Student: The target is the subtilisin-chymotrypsin inhibitor WSCI-like protein from Dioscorea.

Target sequence: MKQFSEGNSPRMSICQACGRERQCAYSERKEWPELLGVDALEAKATIERTNKWVEVILMPCYSLDASATMNCCCNRVFLFVTDLKNGKVCKVPVVG

Starting minibinder: NIVPKGVSKEEFIKSLKFIIELYEKGFPPSNIFQVIKPAILLAKSVSPEIVRRFREAYERILSMPYEEQVKYVGELIDIVKEILEELQ

The two are predicted to dock like this:
């Protein structure tokens, strides 16, 4: 009774799909360390091209990051940027 | 903590402009709501009446189906613009 399949991994159930989409893409890319310091809109496009299951949510880098407003979503990437026009990514983007 | 006194007037104005630009560039309500709620909590020192109007509209719009939210999020942006004018 102790034989478990690796396909039964409950760790991903901690982060659920958010919003109108009900899907998590567990095999897709989940972090983009190379995008730190990259142009905000270029980084958004790269994330969308390399993981088609996430919604990219642009957030400002500065002090209004109210940690109490964030939950864990398997289909979302917060992209922290210095501004929208000529802004740069200030934190490694990750799914969450 | 993330208290209003930890945020300069300049940074607050920047956050309001960021929200307006998100809307003008066509970003969806899901992105706008993530940024707008924390920013407005810091608006208590501007006008209690404007903040109250914002909260009432925000809660009403948030309770709508997504298709309706898209139609009405501009009301929140109008209030953000009013706050920005009061600060300038």
């Amino acid at each position: 009774m102790k034989q478990f399949s690796e396909g039964n991994s409950p760790r991903m159930s901690i982060c659920q799909a958010c919003g109108r989409e009900r899907q998590c893409a567990y095999s897709e890319r989940k972090e983009w360390p190379e995008l730190l310091g990259v142009d905000a809109l270029e980084a958004k496009a790269t994330i969308e091209r390399t993981n088609k299951w996430v919604e990219v949510i642009l957030m400002p880098c500065y002090s209004l990051d109210a940690s109490a407003t964030m939950n864990c979503c398997c289909n979302r990437v917060f992209l922290f940027v210095t501004d929208l026009k000529n802004g740069k990514v200030c934190k490694v983007p990750v799914v969450g | 903590n993330i208290v209003p006194k930890g945020v300069s007037k300049e940074e607050f104005i920047k956050s309001l402009k960021f929200i307006i630009e998100l809307y003008e560039k066509g970003f969806p309500p899901s992105n706008i709501f993530q940024v707008i709620k924390p920013a407005i909590l810091l608006a208590k020192s501007v006008s209690p009446e404007i903040v109250r109007r914002f909260r009432e509209a925000y809660e009403r719009i948030l309770s709508m189906p997504y298709e309706e939210q898209v139609k009405y999020v501009g009301e929140l942006i109008d209030i953000v613009k009013e706050i920005l004018e009061e600060l300038q």

All structures and binding effects here come from computation, not measurement.

In the first trial, do the binder replacements Glu21 to Gln, Asn31 to Leu and Leu42 to Glu improve binding, or are they a liability?

Tutor: They are a large predicted liability. Originally, Glu21 rests on target Leu84, Leu42 on target Leu64, and Asn31 hydrogen-bonds to the backbone of target Leu58. A leucine side chain cannot make that bond, but the variant has no reliable pose, so the cause is uncertain. The starting design remains the incumbent.

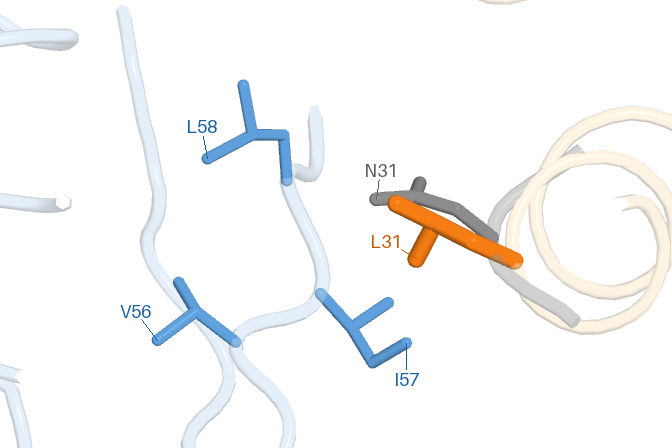
Asn31 to Leu is laid onto the earlier pose, with the old side chain gray, the new one orange, and target Val56, Ile57 and Leu58 blue. Throughout, dashed lines are the polar contacts of just the one model drawn; the text follows the consensus of the predictions, so the two can differ.

Student: Is binding preserved with Lys14 to Glu, Phe18 to Trp and Glu21 to Ala?

Tutor: No, predicted binding is greatly reduced. Glu14 loses lysine's contact with target Tyr62, and the short Ala21 only grazes target Leu84. Trp18 covers the same largely hydrophobic patch as phenylalanine, including target Met59, Pro60 and Val81, but the binder shifts, perhaps to fit the larger ring.

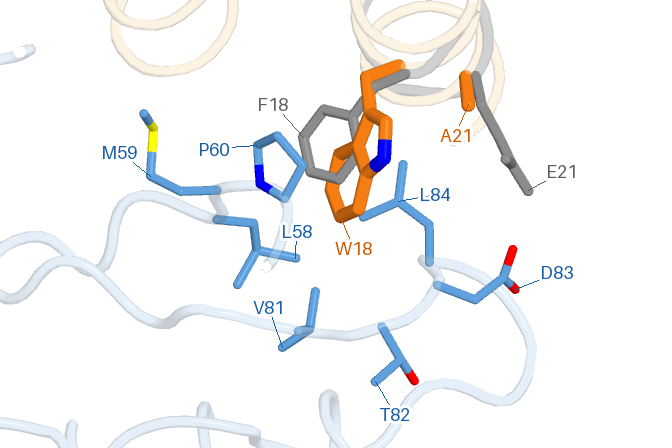
Phe18 to Trp and Glu21 to Ala appear near target Met59, Val81 and Leu84, with the old binder laid onto the new pose.

Student: Is the variant with Lys14 to Leu, Val35 to Asn and Leu62 to Lys going to bind worse?

Tutor: No, it is predicted to bind better, and becomes the incumbent. Val35 lies against target Met59 and Pro60; Asn35 keeps the Met59 contact and hydrogen-bonds to the backbone of target Leu58. Binder Asn31 also gains a bond to the backbone of target Val56. Leu14 still meets target Tyr62, and binder position 62 stays off the interface. Satisfying the target strand's backbone plausibly helps, though no replacement is tested alone.

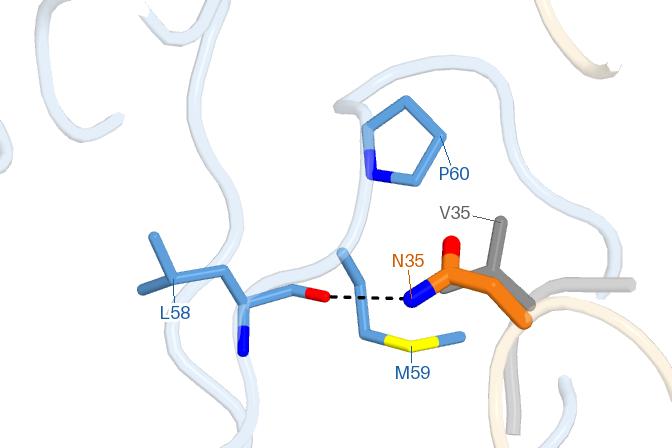
Val35 to Asn is shown with target Leu58, Met59 and Pro60.

Student: Do Asn35 to Leu and Lys37 to Leu help, or are they a liability?

Tutor: They are a predicted liability. Leu35 touches target Met59 and Pro60 but gives up the Leu58 backbone bond, and binder Asn31 loses its bond to target Val56. Position 37 loses only a faint contact with target Met70. Hydrophobic packing seems a poor substitute for those hydrogen bonds.

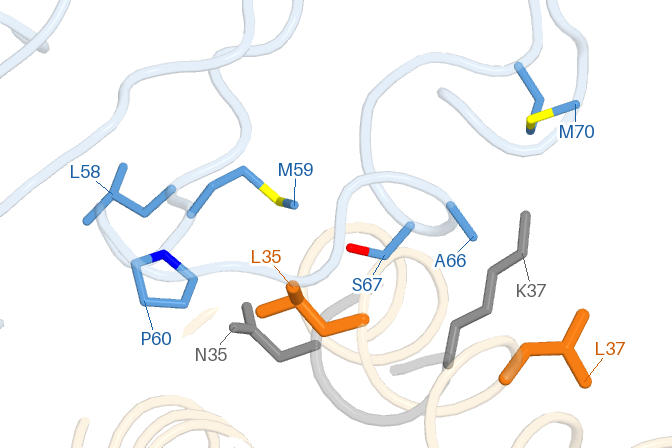
Asn35 to Leu and Lys37 to Leu appear with target Leu58, Met59, Pro60 and Met70.

Student: Is binding preserved with Glu11 to Ala and Asn35 to Gln?

Tutor: No, it is predicted to fall sharply. Glu11 only brushes target Tyr62, whereas Asn35 bonds to the target backbone. Glutamine keeps the amide but is one carbon longer, so it may overshoot. That is a guess, since the variant cannot be placed with confidence.

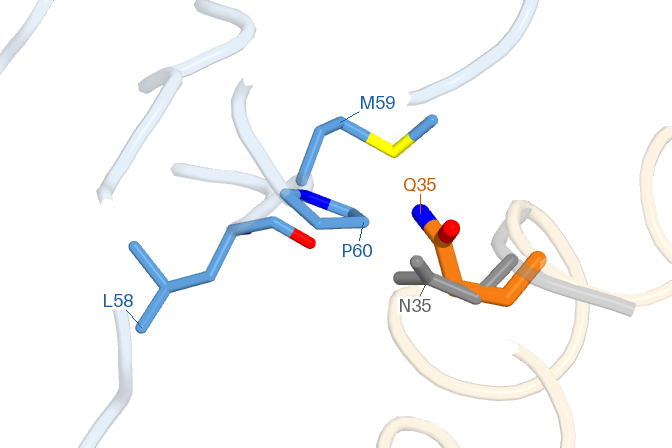
Asn35 to Gln is laid onto the earlier pose beside target Leu58, Met59 and Pro60.

Student: Are Phe18 to Gln, Phe27 to Leu and Lys37 to Asp going to make binding worse?

Tutor: Yes, far worse, by prediction. In the incumbent, Phe18 on helix 1 covers target Leu58, Met59, Pro60, Val81 and Leu84, loop residue Phe27 meets target Lys44 and Leu58, and Lys37 is marginal. No dependable pose emerges, but polar glutamine probably suits that hydrophobic patch poorly.

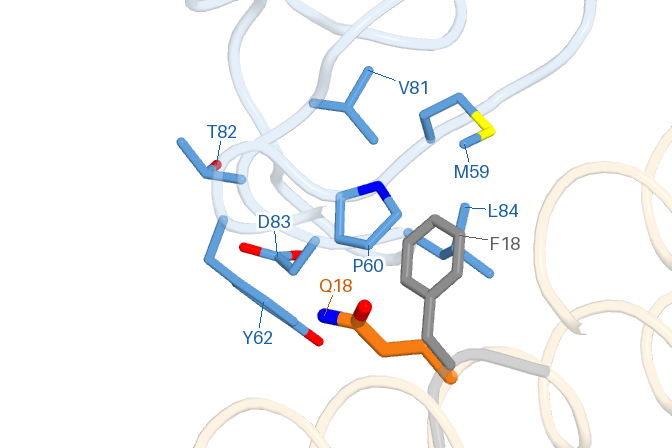
Phe18 to Gln is overlaid on the earlier pose near target Met59, Pro60, Val81 and Leu84.

Student: Do Phe18 to Met, Leu22 to Ile and Leu42 to Ile improve binding or harm it?

Tutor: They harm modelled binding badly. Met18 keeps most of the ring's partners but loses target Leu84, which Ile22 now only skims. Ile42 loses target Leu64, and binder Leu14 leaves target Tyr62. All the replacements are hydrophobic, so shape appears to matter too.

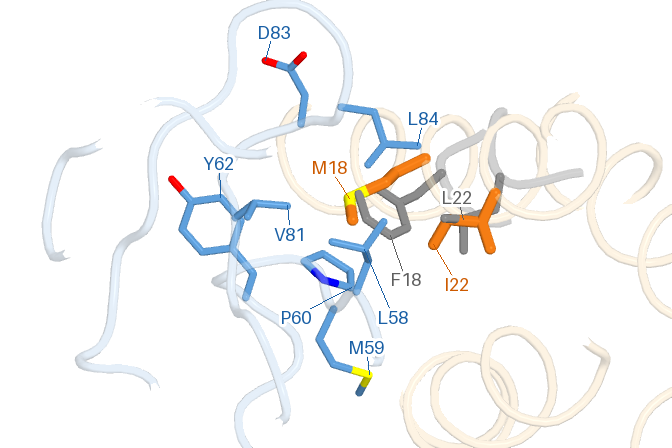
Phe18 to Met and Leu22 to Ile are shown with target Leu58, Pro60, Val81 and Leu84.

Student: Will the variant with Pro38 to Val and Val51 to Ala bind worse?

Tutor: No, it is expected to bind better, and is the new incumbent. Pro38 in helix 2 has no lasting target contact, whereas Val38 reaches target Met59. The binder shifts, bringing its Ser15 against target Tyr62 and losing Asn31's bond to target Val56. Position 51 makes no steady contact either way. The added packing may help, as may removing a proline from a helix.

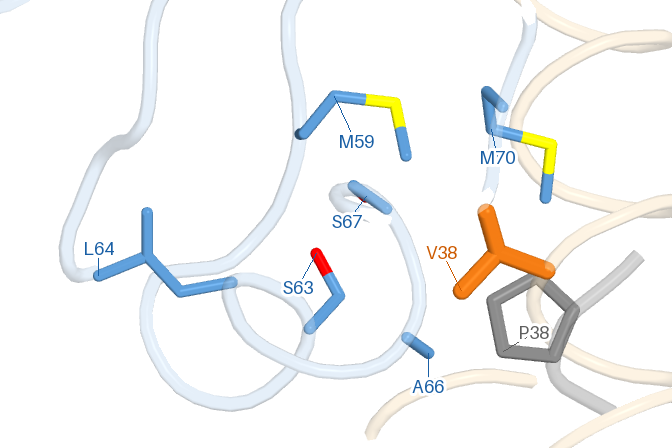
Pro38 to Val appears with target Met59, Ala66, Ser67 and Met70.

Student: Is binding preserved with Glu11 to Lys, Ser15 to Tyr and Phe27 to Leu?

Tutor: Preserved and improved, in the prediction, so all three join the incumbent. Lys11 settles against target Tyr62, which glutamate hardly reaches. Tyr15 keeps serine's backbone hydrogen bond and packing with Tyr62, and its ring extends to target Pro60 and Ser63. Leu27 retains target Leu58. The pose shifts, binder Glu21 forms a salt bridge with target Lys85, and binder Asn31 regains target Val56. Fuller coverage around Tyr62 is a plausible reason.

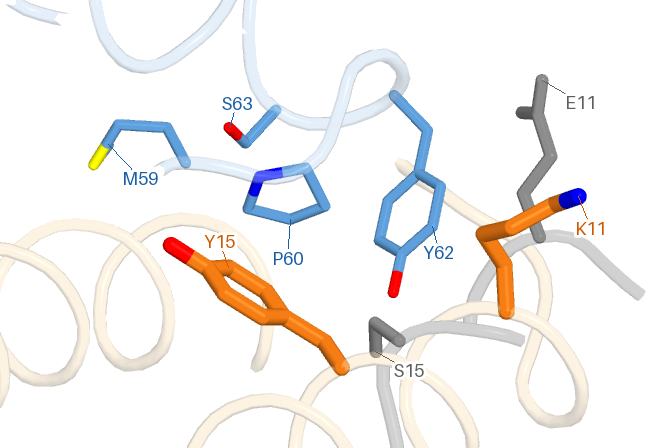
Ser15 to Tyr and Glu11 to Lys are shown with target Pro60, Tyr62 and Ser63.

Student: Are Asn31 to Met and Leu41 to Ile an improvement or a liability?

Tutor: A large liability, as computed. Met31 lies against target Lys44 and Leu58 but cannot reproduce asparagine's bonds to the Val56 and Leu58 backbone. Ile41 meets target Thr69 more fully, yet the binder moves and its backbone bonds with target Tyr62 disappear. Asn31 may hold the interface in register.

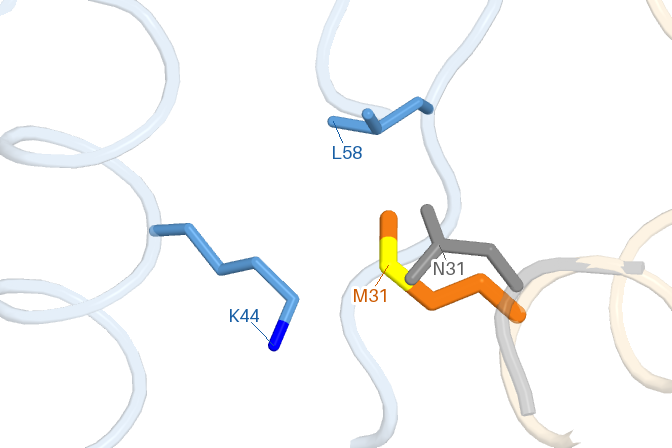
Asn31 to Met appears by target Lys44 and Leu58, with the old binder laid onto the new pose.

Student: Is binding preserved with Leu22 to Val, Ser30 to Asn and Asn31 to Leu?

Tutor: No, predicted binding drops steeply. The shorter Val22 keeps target Leu84 but loses Leu58, Asn30 lacks serine's hydrogen bond to target Glu55, and Leu31 trades its backbone bonds for glancing contacts. The pose shifts too. The lost polar bonds are likely contributors.

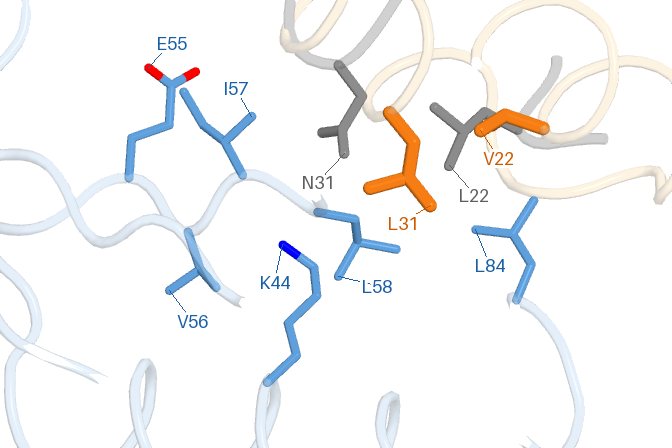
Asn31 to Leu and Leu22 to Val are shown with target Val56, Leu58 and Leu84.

Student: Is the variant with Lys5 to Asn, Tyr15 to Phe and Val38 to Ile going to bind worse?

Tutor: Yes, it is predicted to be worse. Phe15, lacking the hydroxyl, loses target Ser63, and the salt bridge to target Lys85 goes. Ile38 has the same partners as valine, target Met59, Ala66, Ser67 and Met70, while loop position 5 has none. These small differences do not clearly explain the decline.

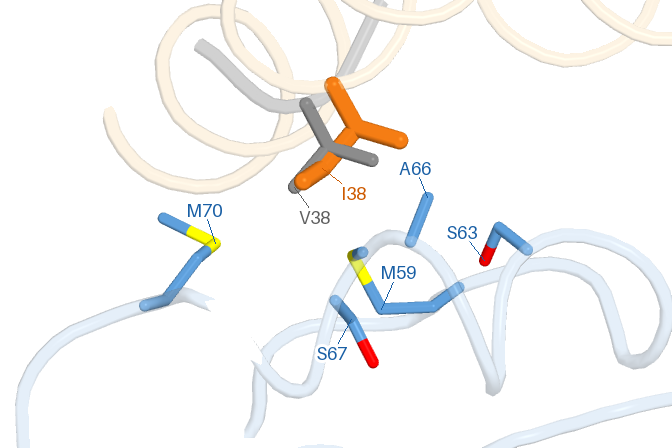
Val38 to Ile appears with target Met59, Ala66, Ser67 and Met70.

Student: Do Phe18 to Lys, Glu21 to Ile and Leu41 to Asn improve binding, or are they a liability?

Tutor: They are a severe predicted liability. Lys18 would put a charge on the hydrophobic patch that phenylalanine covers, and Ile21 cannot pair with target Lys85; Leu41 has little contact to lose. Without a trustworthy pose, this remains inference.

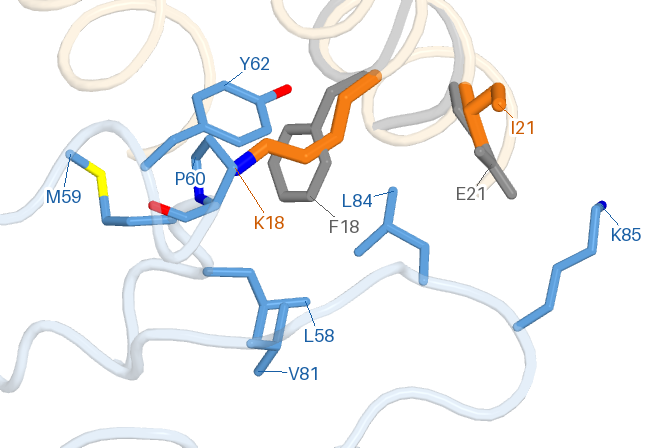
Phe18 to Lys and Glu21 to Ile are laid onto the earlier pose near target Pro60, Val81, Leu84 and Lys85.

Student: Is binding preserved with Leu22 to Phe and Val70 to Phe?

Tutor: No, computed binding is much weaker. Phe22 contacts target Leu58 and Leu84 just as leucine does, and binder position 70, in helix 4, stays off the interface. Elsewhere, some contacts with target Tyr62 and the Lys85 salt bridge vanish. Either ring might disturb the binder's helix packing, but the local contacts give no answer.

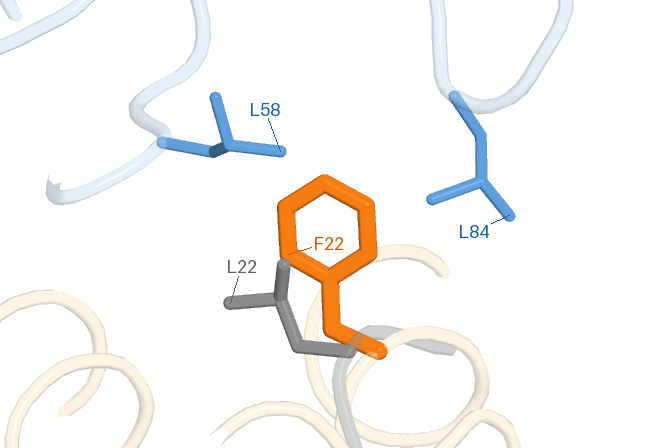
Leu22 to Phe is shown with target Leu58 and Leu84.

Student: Will Leu14 to Phe and Asn35 to Met make binding worse?

Tutor: Yes, far worse in the prediction. Position 14 loses its backbone bond with target Tyr62. Met35 rests on target Met59 and Pro60 without bonding to Leu58, and binder Asn31 loses its bond to target Val56. This echoes Leu35, suggesting again that the site prefers a hydrogen-bonding partner.

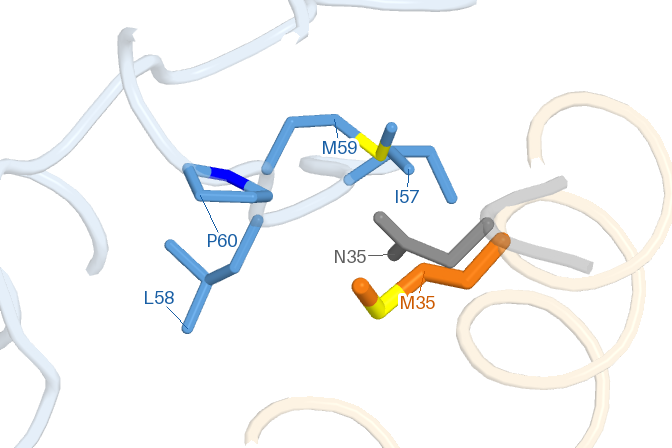
Asn35 to Met appears with target Ile57, Leu58, Met59 and Pro60.

Student: Do Ser30 to Gln and Asn35 to His help or hurt?

Tutor: They are predicted to hurt greatly. Gln30 leaves target Glu55 and only brushes Cys18 and Gly19. His35 sits against target Ile57 and Met59 without the Leu58 bond, and the shifted binder loses its backbone bonds with target Tyr62. Polarity alone seems insufficient without suitable length and geometry.

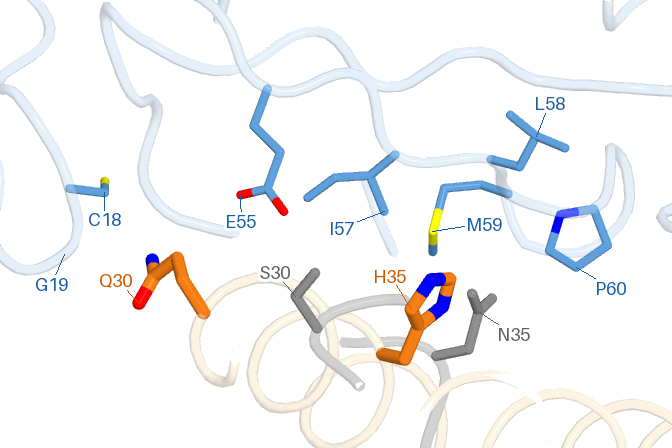
Asn35 to His and Ser30 to Gln are shown with target Cys18, Gly19, Glu55, Ile57 and Met59.

Student: Is binding preserved with Lys11 to Gln and Leu41 to Met?

Tutor: Yes, predicted binding is essentially preserved, and the incumbent stays. Gln11 lies against target Tyr62 as lysine does, and Met41, like leucine, only skims the target helix around Ala66 and Thr69. The salt bridge to target Lys85 is lost, suggesting it is dispensable.

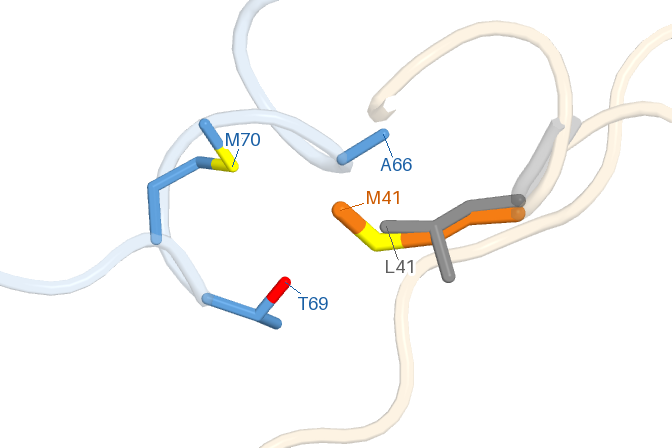
Leu41 to Met appears with target Ala66, Thr69 and Met70.

Student: Which design is best overall?

Tutor: The incumbent, which is predicted to bind far better than the start and has a confidently modelled interface. It carries Glu11 to Lys, Lys14 to Leu, Ser15 to Tyr, Phe27 to Leu, Val35 to Asn, Pro38 to Val, Val51 to Ala and Leu62 to Lys.

Final sequence: NIVPKGVSKEKFILYLKFIIELYEKGLPPSNIFQNIKVAILLAKSVSPEIARRFREAYERIKSMPYEEQVKYVGELIDIVKEILEELQ

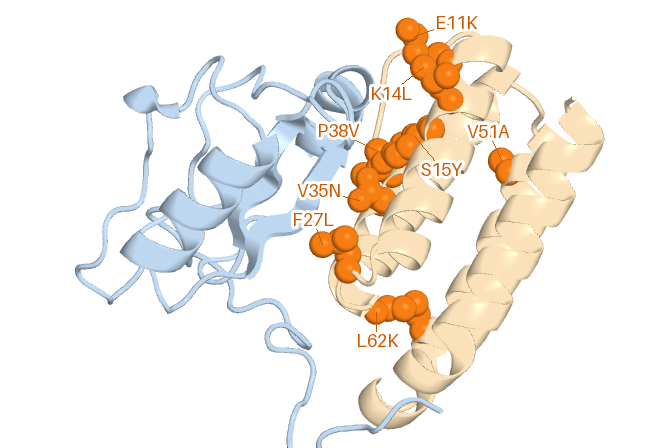
The final complex has the target pale blue, the binder pale orange, and side chains that differ from the start as orange spheres.

Student: What does this target want from a binder?

Tutor: The replacements come in groups, so individual roles are inferred. On binder helix 2, the predictions favor short polar side chains along the target strand: Ser30 for target Glu55, and Asn31 and Asn35 for the backbone at target Val56 and Leu58. Beside them, they favor a compact hydrophobic Val38 against target Met59 and the neighboring helix.

On binder helix 1, they favor Phe18 and Leu22 over the hydrophobic patch of target Leu58, Met59, Pro60, Val81 and Leu84, with Tyr15 spanning target Pro60, Tyr62 and Ser63. Binder positions 11 and 41 appear more tolerant.

They argue against hydrophobic residues at binder positions 31 and 35, larger polar ones at 30 and 35, and polar, charged or differently shaped residues at 18. At 22, even the hydrophobic alternatives to leucine appear only in variants predicted to bind far worse.